User: The target is a PE domain-containing protein from Nakamurella.

Target sequence: MSDFAKQAQDAAEQYLATIQKIQDASLDAIARVTSSIPDAAKDAAKNVPTLPTPEGLPTVEEVSAAYFDFTEKLVANQKAYTEKFLSVVKTEV

Starting binder: MSEEEKKRKEKLKKKILELMKEHEKEKEKETEERLKELEEWLKKAEESGDKALAELIKELIELVKKIHEPYKSAMDKLAKAVINN

Reply: None of these binders has been made or tested; every structure and outcome is a computed prediction.

User: The first round is L19V/R34K. Binder Leu19 packs against target Tyr81, Lys84 and Phe85. Binder Arg34 contacts target Ala66 and Phe70 and salt-bridges Asp69, near the like-charged Lys73. Does this cost us any binding?

Reply: No, predicted binding holds. Val19 reaches only target Lys84. Lys34 keeps a hydrogen bond to the target's Ala66 backbone and the Phe70 contact, shedding both the salt bridge and the repulsion, which may cancel. The starting design remains the current lead.

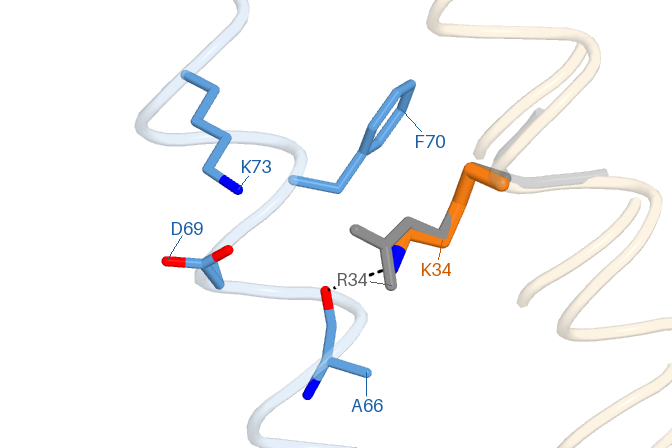
R34K beside target Ala66, Asp69, Phe70 and Lys73, with the old side chain gray, the new one orange and target residues blue. Here and below, any dashes link polar atoms that lie close in one sampled model; the text follows the consensus of the predictions, so the two can differ.

User: Would I regret ordering E59F/P70G? Binder Glu59 touches target Ala29 and salt-bridges Arg32; binder Pro70 rests on target Thr18.

Reply: Probably; predicted binding gets far worse, with no reliable pose. Phenylalanine cannot pair with a charge, and glycine may loosen the second helix, but either could be responsible.

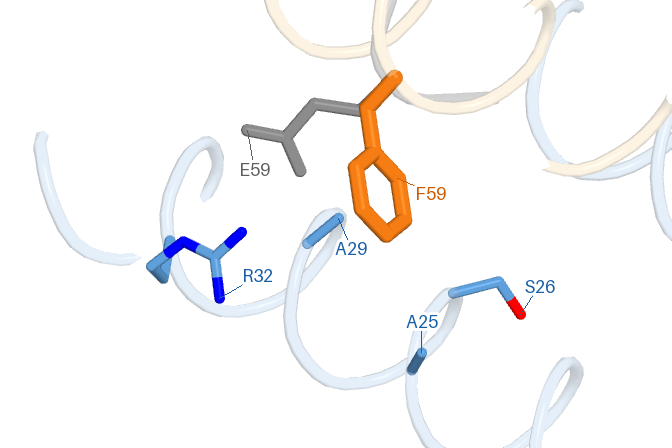
E59F laid onto the earlier pose, near target Ala29 and Arg32.

User: H23N/L56F: good idea or bad? Binder His23 hydrogen-bonds to target Gln78 and touches Tyr81. Binder Leu56 meets target Ala29, Ile30, Val33 and Val60.

Reply: Good idea; predicted affinity rises, making this the current lead. Asn23 keeps both contacts, while Phe56 packs against target Val33, Thr34, Ile37, Val60 and Val63. The ring plausibly fills this hydrophobic patch better, though its effect isn't isolated. Binder Glu59 loses its salt bridge, so that looks dispensable.

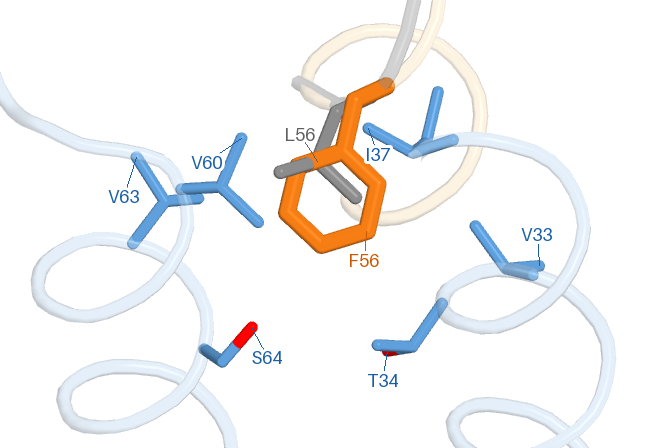
L56F near target Val33, Ile37, Val60 and Val63, with the old binder laid onto the new pose.

User: Does T31H/V64E cost us anything? Binder Thr31 grazes target Phe70, and binder Val64 sits against target Tyr67 and Phe70.

Reply: Yes, predicted binding falls sharply, and no convincing pose emerges. Burying a charge against two aromatic rings is the likely problem, though His31 may contribute.

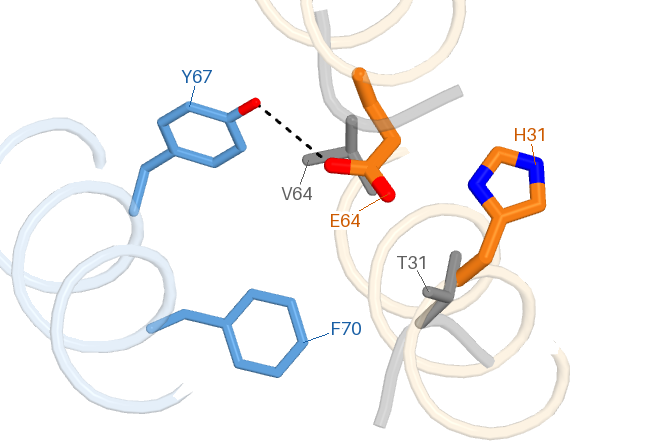
V64E and T31H near target Tyr67 and Phe70.

User: Would I regret R8E/V82F? Binder Arg8 hydrogen-bonds to the backbone of target Glu92; binder Val82 touches target Phe4 and Phe85.

Reply: Probably; modelled binding gets worse. Glu8 trades the hydrogen bond for a like charge beside target Glu92. That may outweigh Phe82's packing against target Phe4, Ala8 and Ala11.

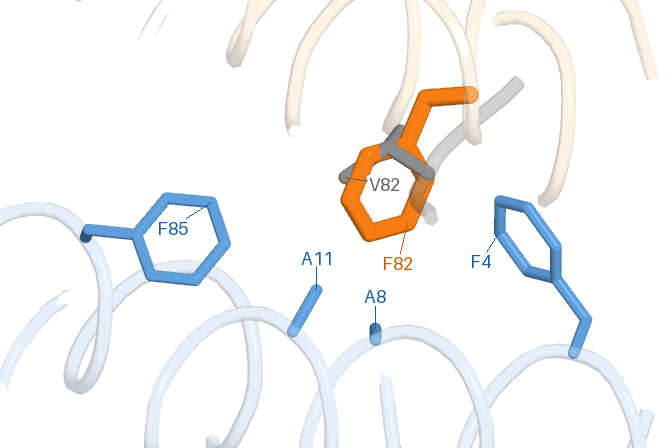
V82F among target Phe4, Ala8, Ala11 and Phe85.

User: Is R34K/L63S a good idea? Binder Arg34 still contacts target Ala66, Asp69 and Phe70, and binder Leu63 touches target Ala29 and Tyr67.

Reply: Yes, predicted affinity rises, and this becomes the current lead. Ser63 hydrogen-bonds to target Tyr67, Lys34 behaves as before, and binder Glu22 gains a hydrogen bond to target Tyr81. Serine may suit the tyrosine's hydroxyl, but neither mutation appears alone.

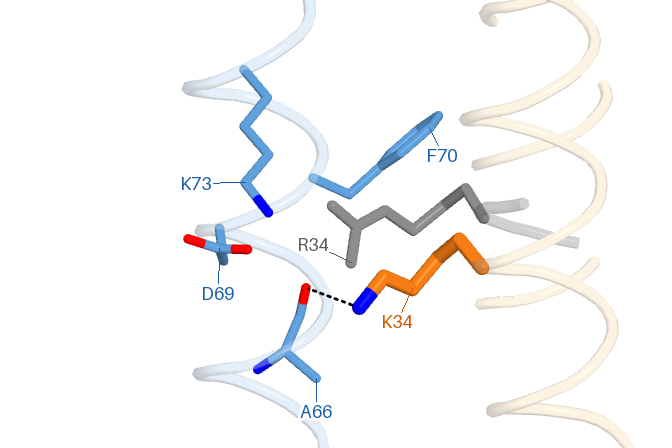
R34K beside target Ala66, Asp69, Phe70 and Lys73.

User: Does E5F/R8A cost binding? Binder Glu5 brushes target Ser2 and Phe4. Binder Arg8 now touches target Phe4 as well as the Glu92 backbone.

Reply: Yes, the predicted loss is large. Phe5 finds no stable partner, Ala8 hardly reaches target Glu92, and the binder shifts, with its Lys9 and Leu12 leaving target Phe4. Arginine's reach may help anchor this end.

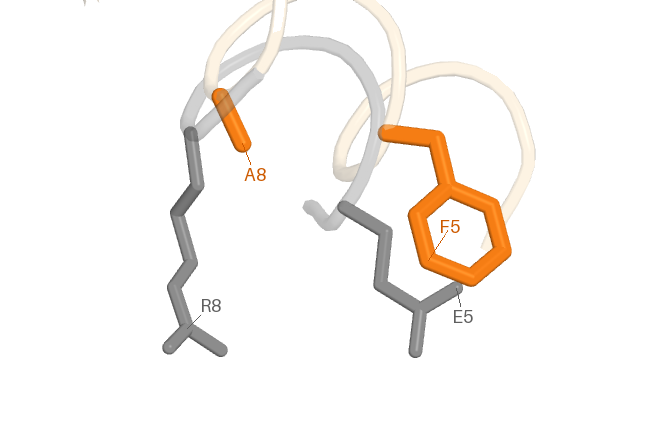
R8A and E5F, with the old binder laid onto the new pose and no target residue close enough to draw.

User: Would I regret A45F/A81H? Binder Ala45 only skims target Leu57, and binder Ala81 skims target Gln14.

Reply: Probably; predicted binding weakens. Phe45 packs against the target's loop at Leu57 and Pro58, while His81 makes no lasting contact. Binder Glu22 loses target Tyr81, and binder Ser48 loses target Pro54, so the added bulk may disturb the fit.

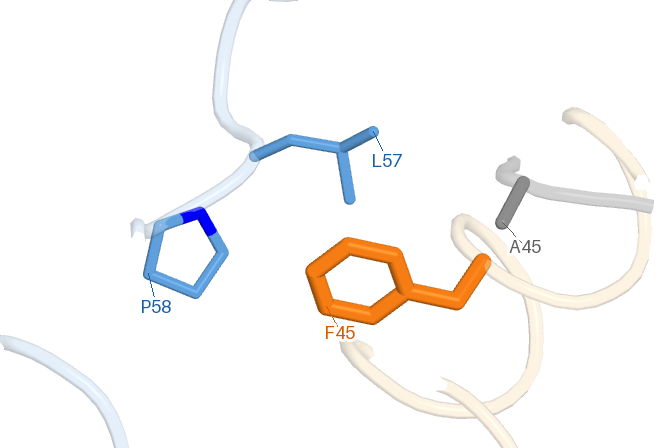
A45F beside target Leu57 and Pro58.

User: E26D/Y71I: good or bad? Binder Glu26 hydrogen-bonds to target Asn77 and Tyr81; binder Tyr71 leans on target Ile22.

Reply: Bad idea; computed binding drops. Ile71 contacts target Tyr15, Ile19, Ile22 and Leu74, but the shorter Asp26 keeps only target Tyr81, and binder Arg8 loses its contacts. Those losses may outweigh the extra packing.

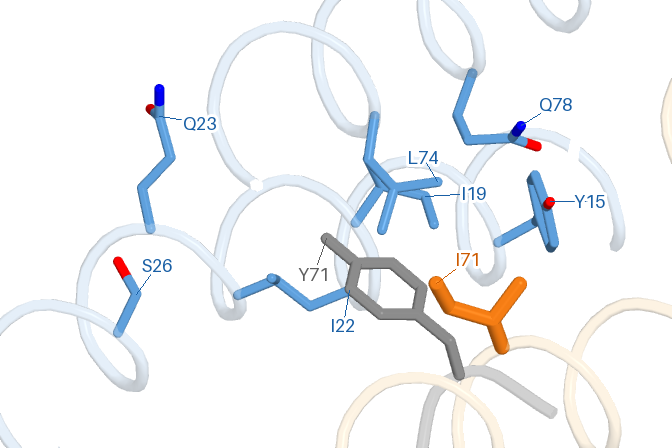
Y71I near target Tyr15, Ile19, Ile22 and Leu74.

User: Is there a cost to M75I/L78Y? Binder Met75 touches target Tyr15 and Ile19; binder Leu78 touches target Gln14 and Tyr15.

Reply: Yes, predicted binding declines. The pose moves, putting Ile75 on target Tyr81 and Phe85, and Tyr78 on target Phe4 and Phe85. Binder Arg8, Lys9 and Leu12 all lose target Phe4, perhaps displaced by the tyrosine.

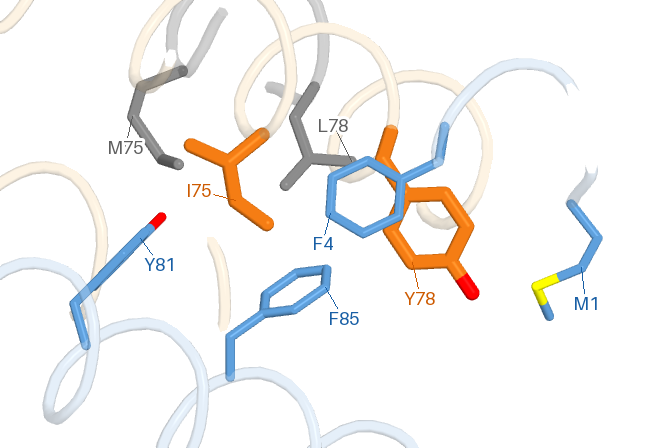
L78Y and M75I near target Phe4, Tyr81 and Phe85, with the old binder laid onto the new pose.

User: Would I regret ordering K11R/I16L? Binder Lys11 salt-bridges target Glu92, and binder Ile16 packs against target Phe85.

Reply: Probably; modelled binding worsens. Leu16 reaches target Phe4, Phe85, Val88 and Val89, but Arg11 scarcely meets target Glu92. The pose shifts and binder Arg8 lets go too, so weaker anchoring at Glu92 is a plausible cause.

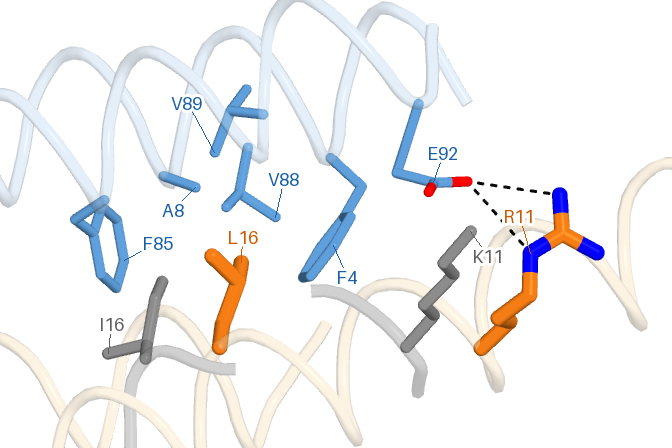
I16L and K11R near target Phe4, Phe85, Val88, Val89 and Glu92.

User: S63A/I67S: good idea or bad? Binder Ser63 hydrogen-bonds to target Tyr67, and binder Ile67 contacts target Ser26.

Reply: Bad idea; predicted binding drops steeply. Ala63 touches target Tyr67 without the hydrogen bond, and Ser67 meets target Phe70. Losing that bond and a hydrophobic side chain together probably undermines the middle of the interface.

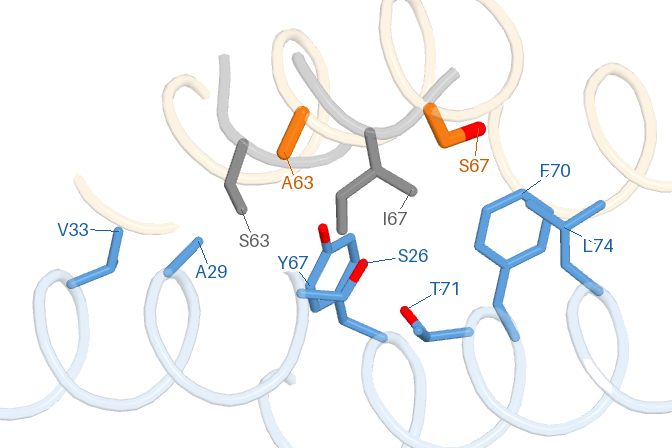
I67S and S63A near target Ser26, Tyr67 and Phe70.

User: Does R8K/E22D cost anything? Binder Arg8 holds target Phe4 and Glu92; binder Glu22 hydrogen-bonds to target Tyr81.

Reply: Yes, a great deal of predicted binding. Lys8 has no consistent contact, Asp22 hardly touches target Tyr81, and the pose changes. Both keep their charge, so length and shape seem to matter.

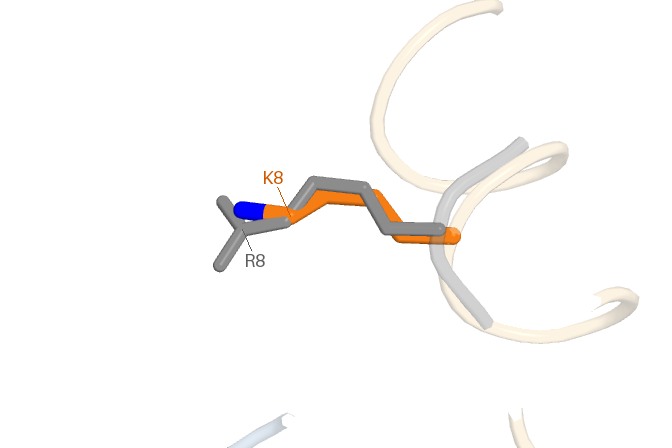
R8K, with the old binder laid onto the new pose and no target residue close enough to draw.

User: Would I regret K9L/I16L/D50N? Binder Lys9 touches target Phe4, binder Ile16 touches target Phe85, and Asp50, in the binder's loop, hydrogen-bonds to target Asn47.

Reply: Probably; binding is predicted to weaken. Leu9 keeps target Phe4 and Leu16 again extends its packing, but Asn50 merely grazes target Leu57. The binder shifts and its Arg8 disengages. The lost hydrogen bonds may explain the drop.

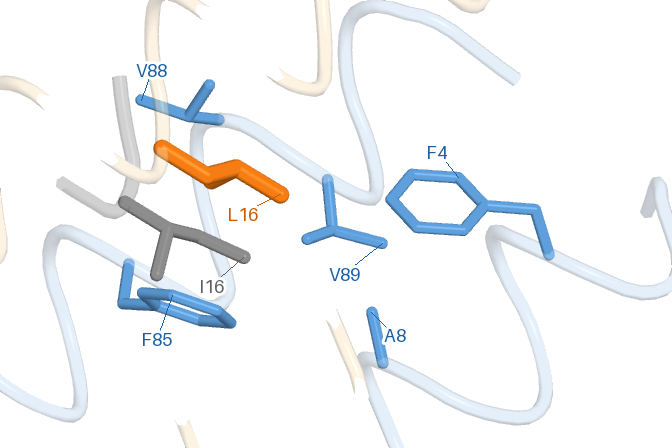
I16L among target Phe4, Phe85, Val88 and Val89.

User: I16L/S48A/A74S: good or bad? Binder Ile16, Ser48 and Ala74 touch target Phe85, Pro54 and Ile22, respectively.

Reply: Good idea; predicted affinity rises, making this the current lead. Leu16 covers target Phe85, Val88 and Val89, Ala48 adds target Leu57, and Ser74 keeps target Ile22. Broader hydrophobic packing may help, but Leu16 also appears in two weaker variants, so it cannot take the credit alone.

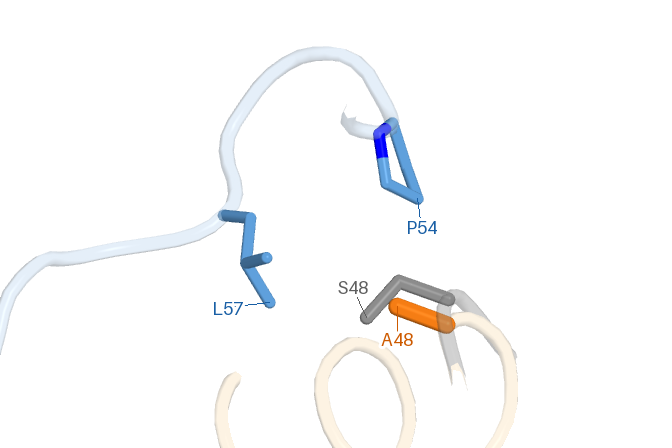
S48A beside target Pro54 and Leu57.

User: Does L12P/K34Y cost binding? Binder Leu12 nestles among target Phe4, Ala8, Val88, Val89 and Glu92. Binder Lys34 contacts target Ala66 and Phe70.

Reply: Yes, predicted binding falls heavily, and the pose shifts. Tyr34 packs against target Ala66, Tyr67 and Phe70 and hydrogen-bonds to Tyr67's backbone, but Pro12 only brushes target Val88. Proline probably distorts the first helix while removing a hydrophobic anchor.

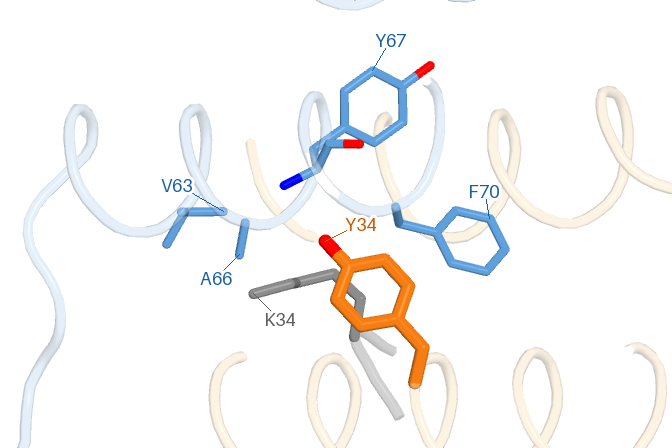
K34Y near target Val63, Ala66, Tyr67 and Phe70.

User: Which design comes out best, and what does this target want?

Reply: The best carries I16L/H23N/R34K/S48A/L56F/L63S/A74S. It is predicted to bind far better than the start, with a confidently modelled interface.

Final binder: MSEEEKKRKEKLKKKLLELMKENEKEKEKETEEKLKELEEWLKKAEEAGDKALAEFIKELIESVKKIHEPYKSSMDKLAKAVINN

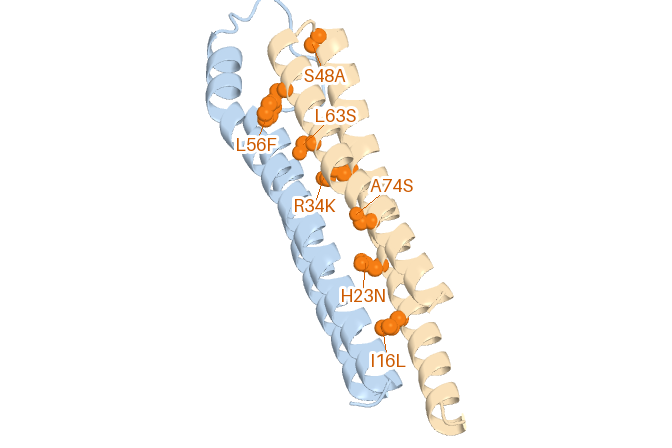
The final complex, with the target pale blue, the binder pale orange and side chains that differ from the start as orange spheres.

The predictions favor hydrophobic side chains along both binder helices. Binder Leu12 and Leu16 cover the target's patch of Phe4, Phe85, Val88 and Val89. Binder Trp41, Ala48, Leu53 and Phe56 meet the target's Pro54–Val63 stretch, while binder Leu60, Val64 and Ile67 fill the middle, around target Tyr67. Binder Met75 and Leu78 rest on target Tyr15.

They also favor polar side chains of the right reach: binder Arg8 by target Phe4, binder Lys11 at target Glu92, binder Glu22 and Glu26 at target Tyr81, binder Asp50 at target Asn47, and binder Ser63 at target Tyr67.

They disfavor replacing binder Arg8, shortening those glutamates, putting charge at binder position 64, and introducing proline at 12 or glycine at 70. Since mutations always come in groups, these individual preferences are inferences. Extra packing at one site repeatedly fails to improve predicted binding when contacts elsewhere give way.